# Tuning a nanobody against a bacterial DUF1492 domain

A lone arginine, set among the acidic and hydrophobic side chains of a helix, marked this site on a bacterial DUF1492 domain-containing protein. The binder was a nanobody of 124 residues. Structures and binding effects here were a model's predictions, and none was measured.

Target sequence: MASAKVLYNLEKTMNTYKELKKKLEMLSMSIIKIRPMDGNNNSKITILDKLLEMDDMLDGLDEKEEMLLRLVYLEGTTFEKASSTIGVSRATAFRMRDRAATKIYEMKGRIYVSMPGCV

Starting nanobody: QVQLQESGGGLVQAGGSLRLSCAASEHPLSIAAVGWFRQAPGKEREFVAAISVLRGSTYYADSVKGRFTISRDNAKRTQYLQMSSLKPEDTAVYYCAAAYTRKGHESPDGYNYWGQGTQVTVSS

Numbering runs sequentially along each chain rather than following an antibody scheme. That arginine, target Arg70, initially touched the nanobody's Ser30 in CDR1 and Tyr100 in CDR3. CDR2 met the target around Leu51 and Leu52, while the binder's Arg102 and Lys103 faced an acidic stretch from Asp56 to Glu66.

Each candidate was built from the working design, the best so far, and compared with it. All substitutions were in the nanobody.

## I31P and Y100T

With I31P and Y100T, predicted affinity was compromised. Ile31 in CDR1 had only grazed target Lys21, whereas Tyr100 in CDR3 had rested against target Met67, Arg70 and Leu71. The candidate could not be placed reliably, so its new contacts were unknown. Threonine may have covered too little of that patch, or proline may have distorted CDR1. The working design stayed unchanged.

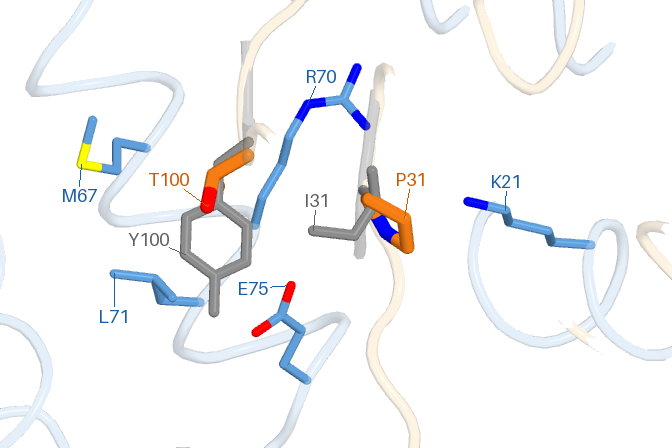
Y100T and I31P near target Lys21, Met67, Arg70 and Leu71, with old side chains gray, new ones orange and target residues blue. Each close-up shows one of several predicted models, with close polar atoms joined by dashes; the text counts only contacts that most of the models share.

## S30P and R102K

S30P and R102K left predicted binding about as it was. Pro30 gave up serine's hydrogen bonding to target Glu75 but preserved the backbone bond to Arg70. In CDR3, Lys102 formed salt bridges with target Asp55 and Asp59, where arginine had used Asp56 and Asp59. The binder's Tyr100 gained a hydrogen bond to Glu75, and its Lys103 lost a salt bridge to Asp59. These exchanges apparently balanced, and neither substitution was kept.

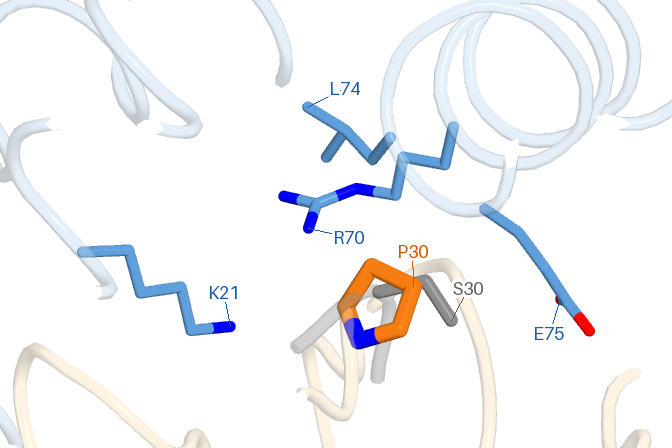
S30P beside target Arg70, Leu74 and Glu75.

## L29V and S30T

The L29V and S30T candidate was predicted to be less able to bind. Leu29 in CDR1 had lain across target Lys18, Lys21 and Lys22, whose long carbon stems can serve as a hydrophobic surface. The shorter valine reached only Lys21. Thr30 touched target Leu74 and Glu75 but lacked serine's hydrogen bonds to Arg70 and Glu75. Either loss could have mattered, and the pair was dropped.

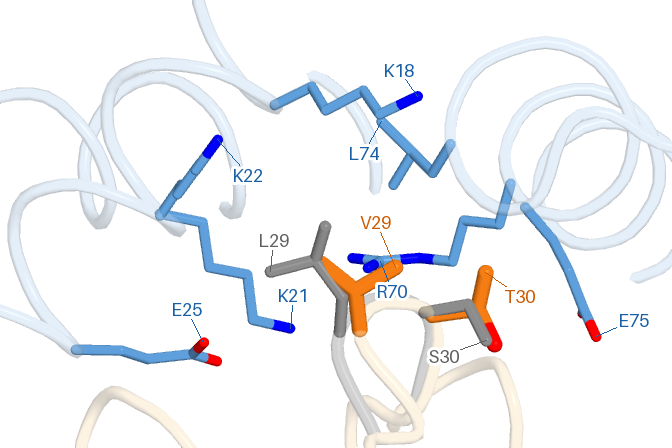
L29V and S30T with target Lys18, Lys21, Lys22, Arg70 and Glu75.

## P28V and R102T

The P28V and R102T change was computed to be neutral for binding. Pro28 had no steady contact, and valine merely brushed target Glu75. Thr102 surrendered arginine's salt bridges to target Asp56 and Asp59. New packing, by the binder's His27 on target Glu25 and its Leu54 on target Leu48 and Leu52, may have compensated. Exposed salt bridges can also be worth little, because water competes for the charges. The working design was retained.

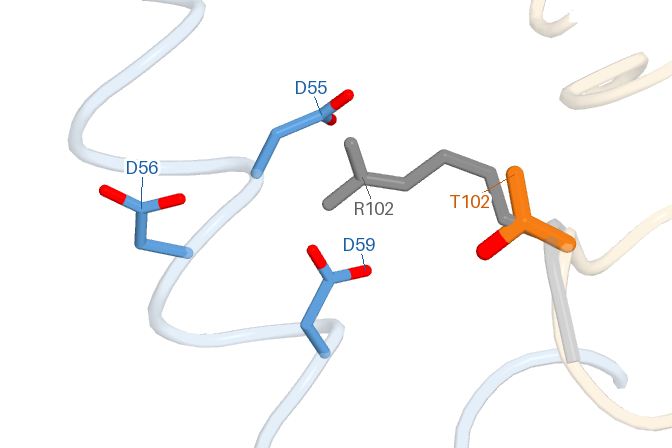
R102T opposite target Asp55, Asp56 and Asp59.

## L29Y and Y100F

L29Y with Y100F gave a binder likely on par with the working design. Tyr29 covered the same target lysines as leucine. Phe100 preserved the packing on target Met67, Arg70 and Leu71 and the backbone bond to Arg70, suggesting that tyrosine's hydroxyl was dispensable. Neither was carried forward.

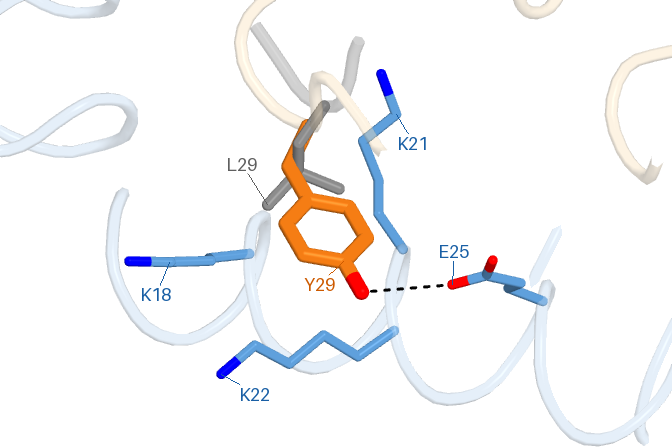
L29Y against target Lys18, Lys21 and Lys22.

## T101H and K103N

Given T101H and K103N, the model expected diminished binding. Thr101 had hydrogen-bonded to target Glu66. Lys103 had bonded to the backbone of target Leu58, Asp59 and Leu61 and paired with Asp59 and Glu66. No dependable binding geometry emerged for the candidate, which was discarded. Asparagine lacks lysine's reach and charge, and histidine may have been too bulky for threonine's place.

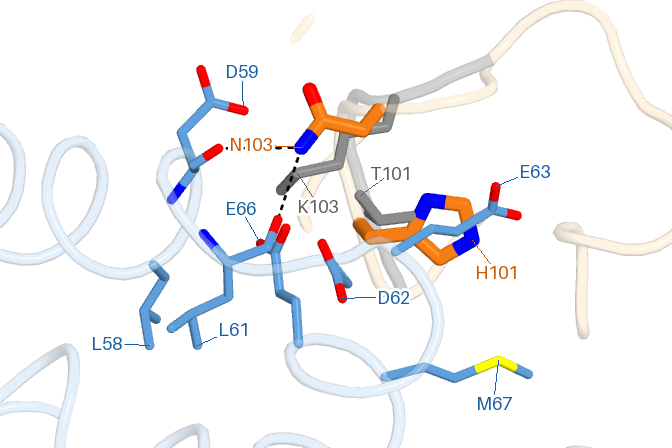
K103N and T101H near target Asp59, Leu61, Glu63 and Glu66.

## A99S and E106S

Predicted affinity was essentially unaltered by A99S and E106S. Neither CDR3 position made steady contact with the target, before or after. The binder's Lys103 lost its bond to the target Leu58 backbone and its packing on Asp59, without evident cost. The working design stood.

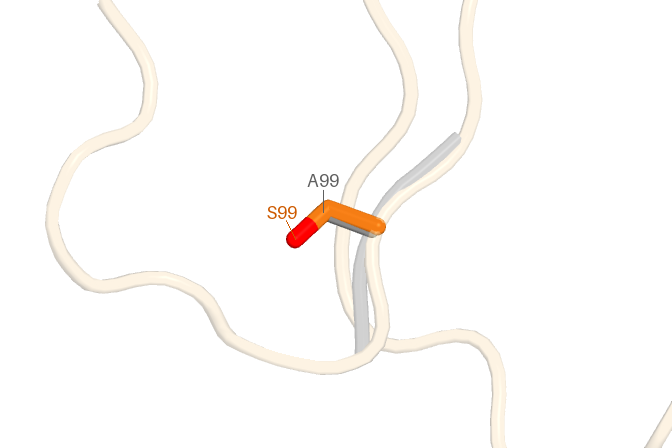
A99S, with no target residue close enough to be drawn.

## S30W and K103F

S30W and K103F greatly weakened predicted binding. Ser30 had fitted against target Arg70 and Glu75, and Lys103 had offered a positive charge to the acidic stretch. The model could not settle on a placement, so the explanation was inferred: tryptophan probably crowded the first spot, and phenylalanine could not supply the hydrogen bonds at the second. Both were rejected.

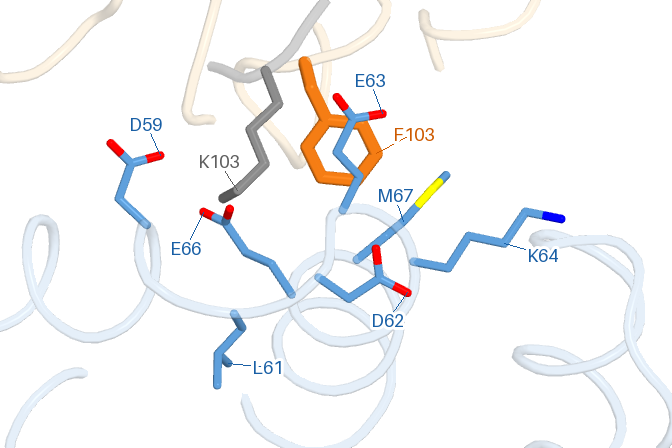
K103F near target Asp59, Leu61, Glu63 and Glu66.

## H27K and K103Y

The H27K and K103Y candidate was thought to be far less able to bind. It too had no trustworthy position on the target and was set aside. His27 in CDR1 had made no steady contact, so suspicion fell on the removal of Lys103, whose charged tip a tyrosine hydroxyl would imitate poorly. An added lysine near the target's own lysines could also have contributed.

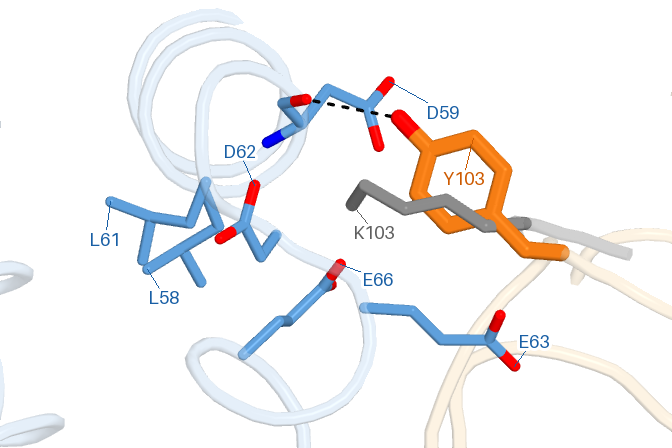
K103Y beside target Leu58, Asp59, Leu61 and Glu66.

## A32D and L54I

The A32D and L54I change helped predicted binding. Ala32 in CDR1 had scarcely reached target Arg70. Aspartate formed a salt bridge with it, although this put a negative charge near target Asp55 and Glu66. In CDR2, Ile54 kept leucine's contacts with target Tyr17 and Leu51 and exchanged Asp55 for Lys21 and Leu52. The binder's Arg102 also gained a salt bridge to Asp55. Charge pairing, hydrophobic fit or both could explain the gain, and the pair entered the working design.

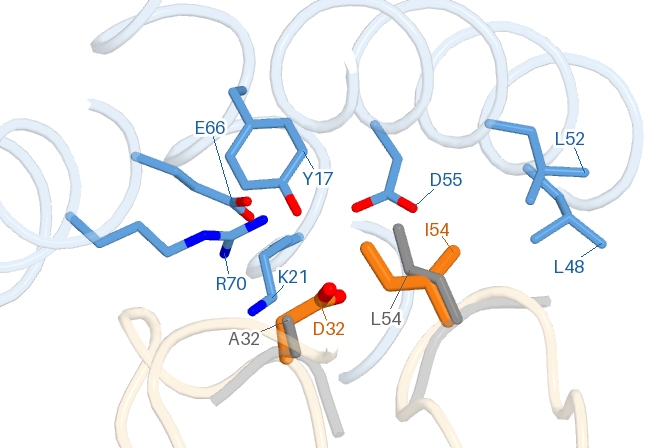
L54I and A32D among target Tyr17, Lys21, Leu52, Asp55, Glu66 and Arg70.

## Y100L and T101S

Y100L with T101S gave a binder likely tighter than the working design. Leu100 kept the packing on target Met67 and Leu71 and the backbone bond to Arg70, while losing a hydrogen bond that tyrosine had been making to Glu75. Ser101 still bonded to target Glu66 but no longer touched Met67. These losses did not explain the improvement, though smaller side chains may have let CDR3 sit more comfortably. Both were carried forward.

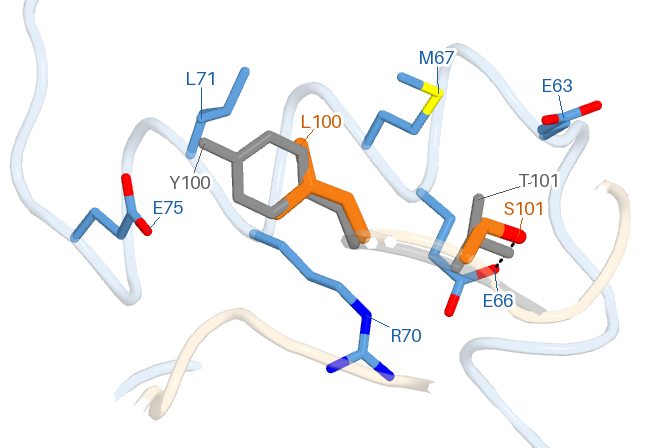
Y100L and T101S with target Glu66, Met67, Arg70, Leu71 and Glu75.

## P28Y and K103V

Given P28Y and K103V, the model expected weaker binding. Tyr28 packed on target Glu25, where proline had only skimmed Lys21. Val103 still touched target Glu63, but lysine's bonds to the Asp59 and Leu61 backbone and its salt bridges to Asp59 and Glu66 were gone. The binder's Asp32 also lay near the like-charged target Asp59. The polar losses probably outweighed the new packing, and the candidate was dropped.

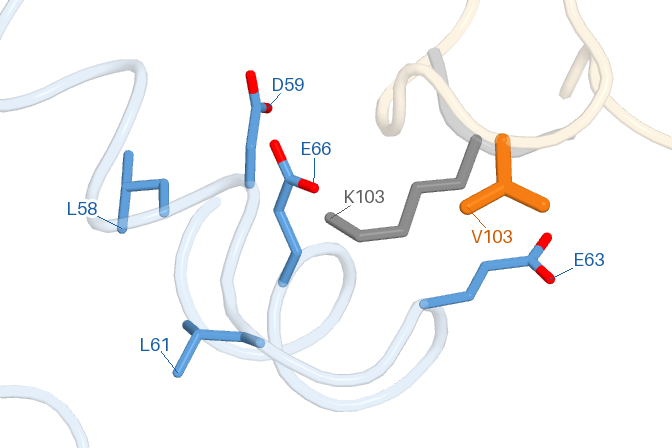
K103V facing target Asp59, Leu61, Glu63 and Glu66.

## D32A and V53D

Predicted affinity improved with D32A and V53D. Restoring Ala32 sacrificed the salt bridge to target Arg70 but preserved packing there and removed the charge beside target Asp55 and Glu66. In CDR2, Asp53 formed a salt bridge with target Lys21, which valine had hardly reached. In effect, a negative charge moved to a seemingly friendlier neighbourhood.

The binder's Arg102 gained a salt bridge to target Asp56, while Lys103 lost its bridges to Asp59 and Glu66, hinting that lysine's backbone partners mattered more. The candidate became the working design.

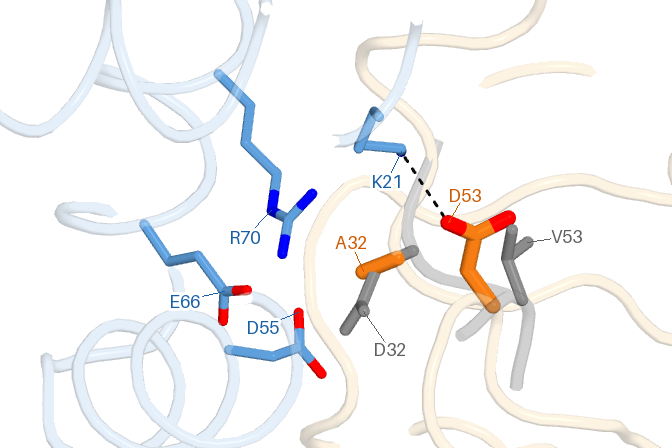
D32A and V53D with target Lys21, Asp55, Glu66 and Arg70.

## P28T and I54L

P28T and I54L left expected binding much the same. Thr28 made only glancing contact with target Lys21 and Glu25. Leu54 held on to target Leu51 and Asp55 but lost isoleucine's packing on Lys21 and Leu52. Either isomer therefore seemed acceptable in this setting, and the working design kept Pro28 and Ile54.

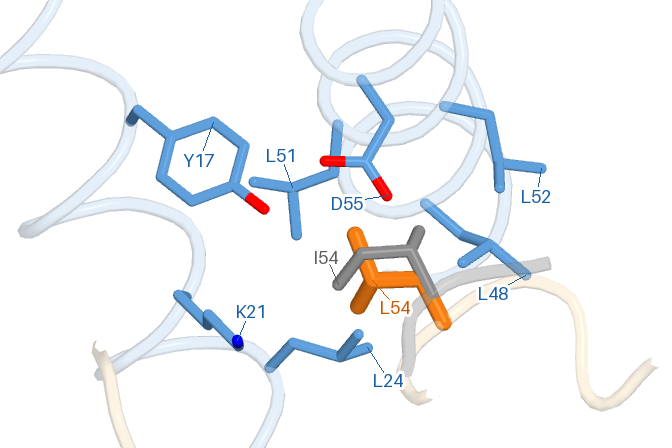
I54L near target Lys21, Leu51, Leu52 and Asp55.

## R55Y and S101N

The R55Y and S101N candidate was predicted to be much less able to bind. In CDR2, Tyr55 still packed on target Leu52 but could not reproduce arginine's salt bridge to Asp56. Asn101 touched target Glu63 and Glu66 without serine's hydrogen bond to Glu66. The neighbouring Arg102 lost its bridge to target Asp55. The hold on the acidic stretch thus appeared to loosen in several places, and neither substitution was kept.

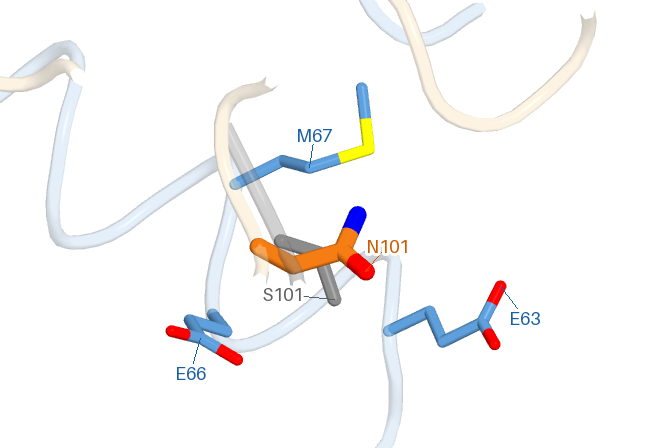
S101N against target Glu63, Glu66 and Met67.

## S101D and Y113A

The S101D and Y113A change badly hurt predicted binding. Asp101 lost serine's hydrogen bond and placed a negative charge beside target Glu63 and Glu66, where repulsion was likely. Ala113, also in CDR3, lost tyrosine's hydrogen bond to target Glu75, and the binder's Leu100 stopped packing on Arg70. The blame could not be divided, and both were discarded.

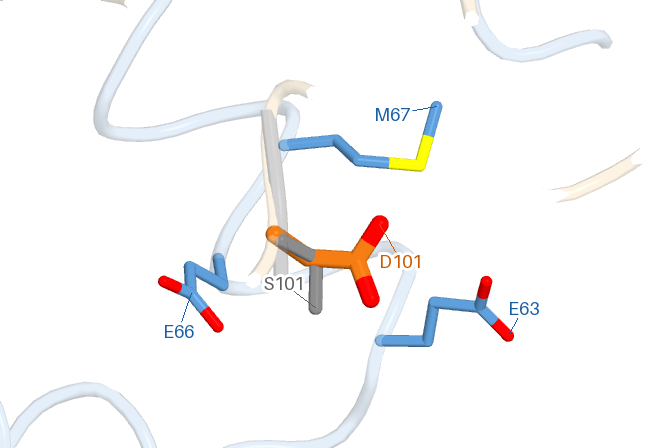
S101D beside target Glu63, Glu66 and Met67.

## A32N and L100F

A32N with L100F gave a binder likely far looser than the working design. Asn32 stayed against target Arg70 and added a hydrogen bond to Glu66. Phe100 retained leucine's contacts with target Met67 and Leu71 and the backbone bond to Arg70, but no longer packed on that arginine. The binder's His27 and Arg102 lost their bonds to target Glu25 and Asp55, respectively. The contacts hardly accounted for so large a drop, especially as phenylalanine had been tolerated earlier. The pair was not adopted.

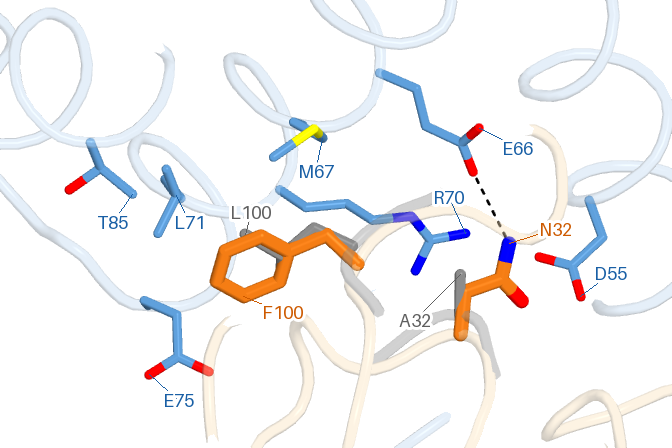
L100F and A32N among target Glu66, Met67, Arg70 and Leu71.

## The final design

The best design combined V53D, L54I, Y100L and T101S. It was predicted to bind far better than the starting nanobody, with a confidently modelled interface.

Final nanobody: QVQLQESGGGLVQAGGSLRLSCAASEHPLSIAAVGWFRQAPGKEREFVAAISDIRGSTYYADSVKGRFTISRDNAKRTQYLQMSSLKPEDTAVYYCAAALSRKGHESPDGYNYWGQGTQVTVSS

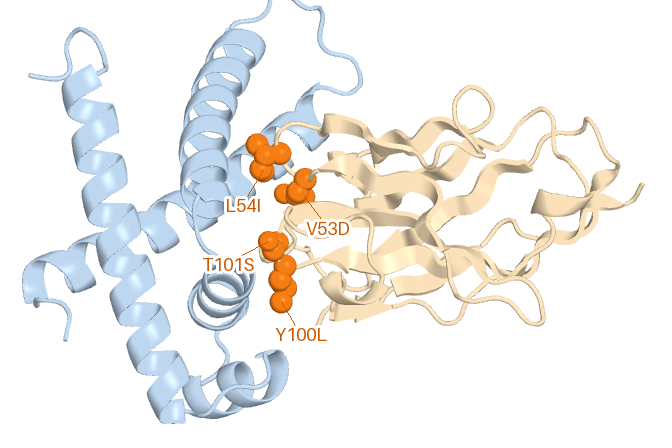
The whole final complex, with the target pale blue, the binder pale orange and side chains that differ from the start as orange spheres.

## What this target wants from a binder

Because substitutions came in pairs, preferences at single positions remained inferences. The predictions favored hydrophobic cover in three places: leucine or tyrosine at binder position 29 over the target's lysine stems, isoleucine or leucine at 54 by target Leu51, and leucine at 100 on target Met67, Arg70 and Leu71. Compact Ser30 and Ala32 suited the space beside Arg70.

They also favored charges matched to their surroundings. The binder's Asp53 faced target Lys21, its Arg55 paired with target Asp56, and its Lys103 reached the target backbone at Asp59 and Leu61. Every candidate that replaced Lys103 fared worse, whereas Arg102 proved more negotiable. A small hydroxyl side chain at 101 and Tyr113 supplied hydrogen bonds to target Glu66 and Glu75, respectively.

The predictions argued against removing Lys103, shortening Leu29, putting a bulky ring at 30, or placing a larger or acidic residue at 101.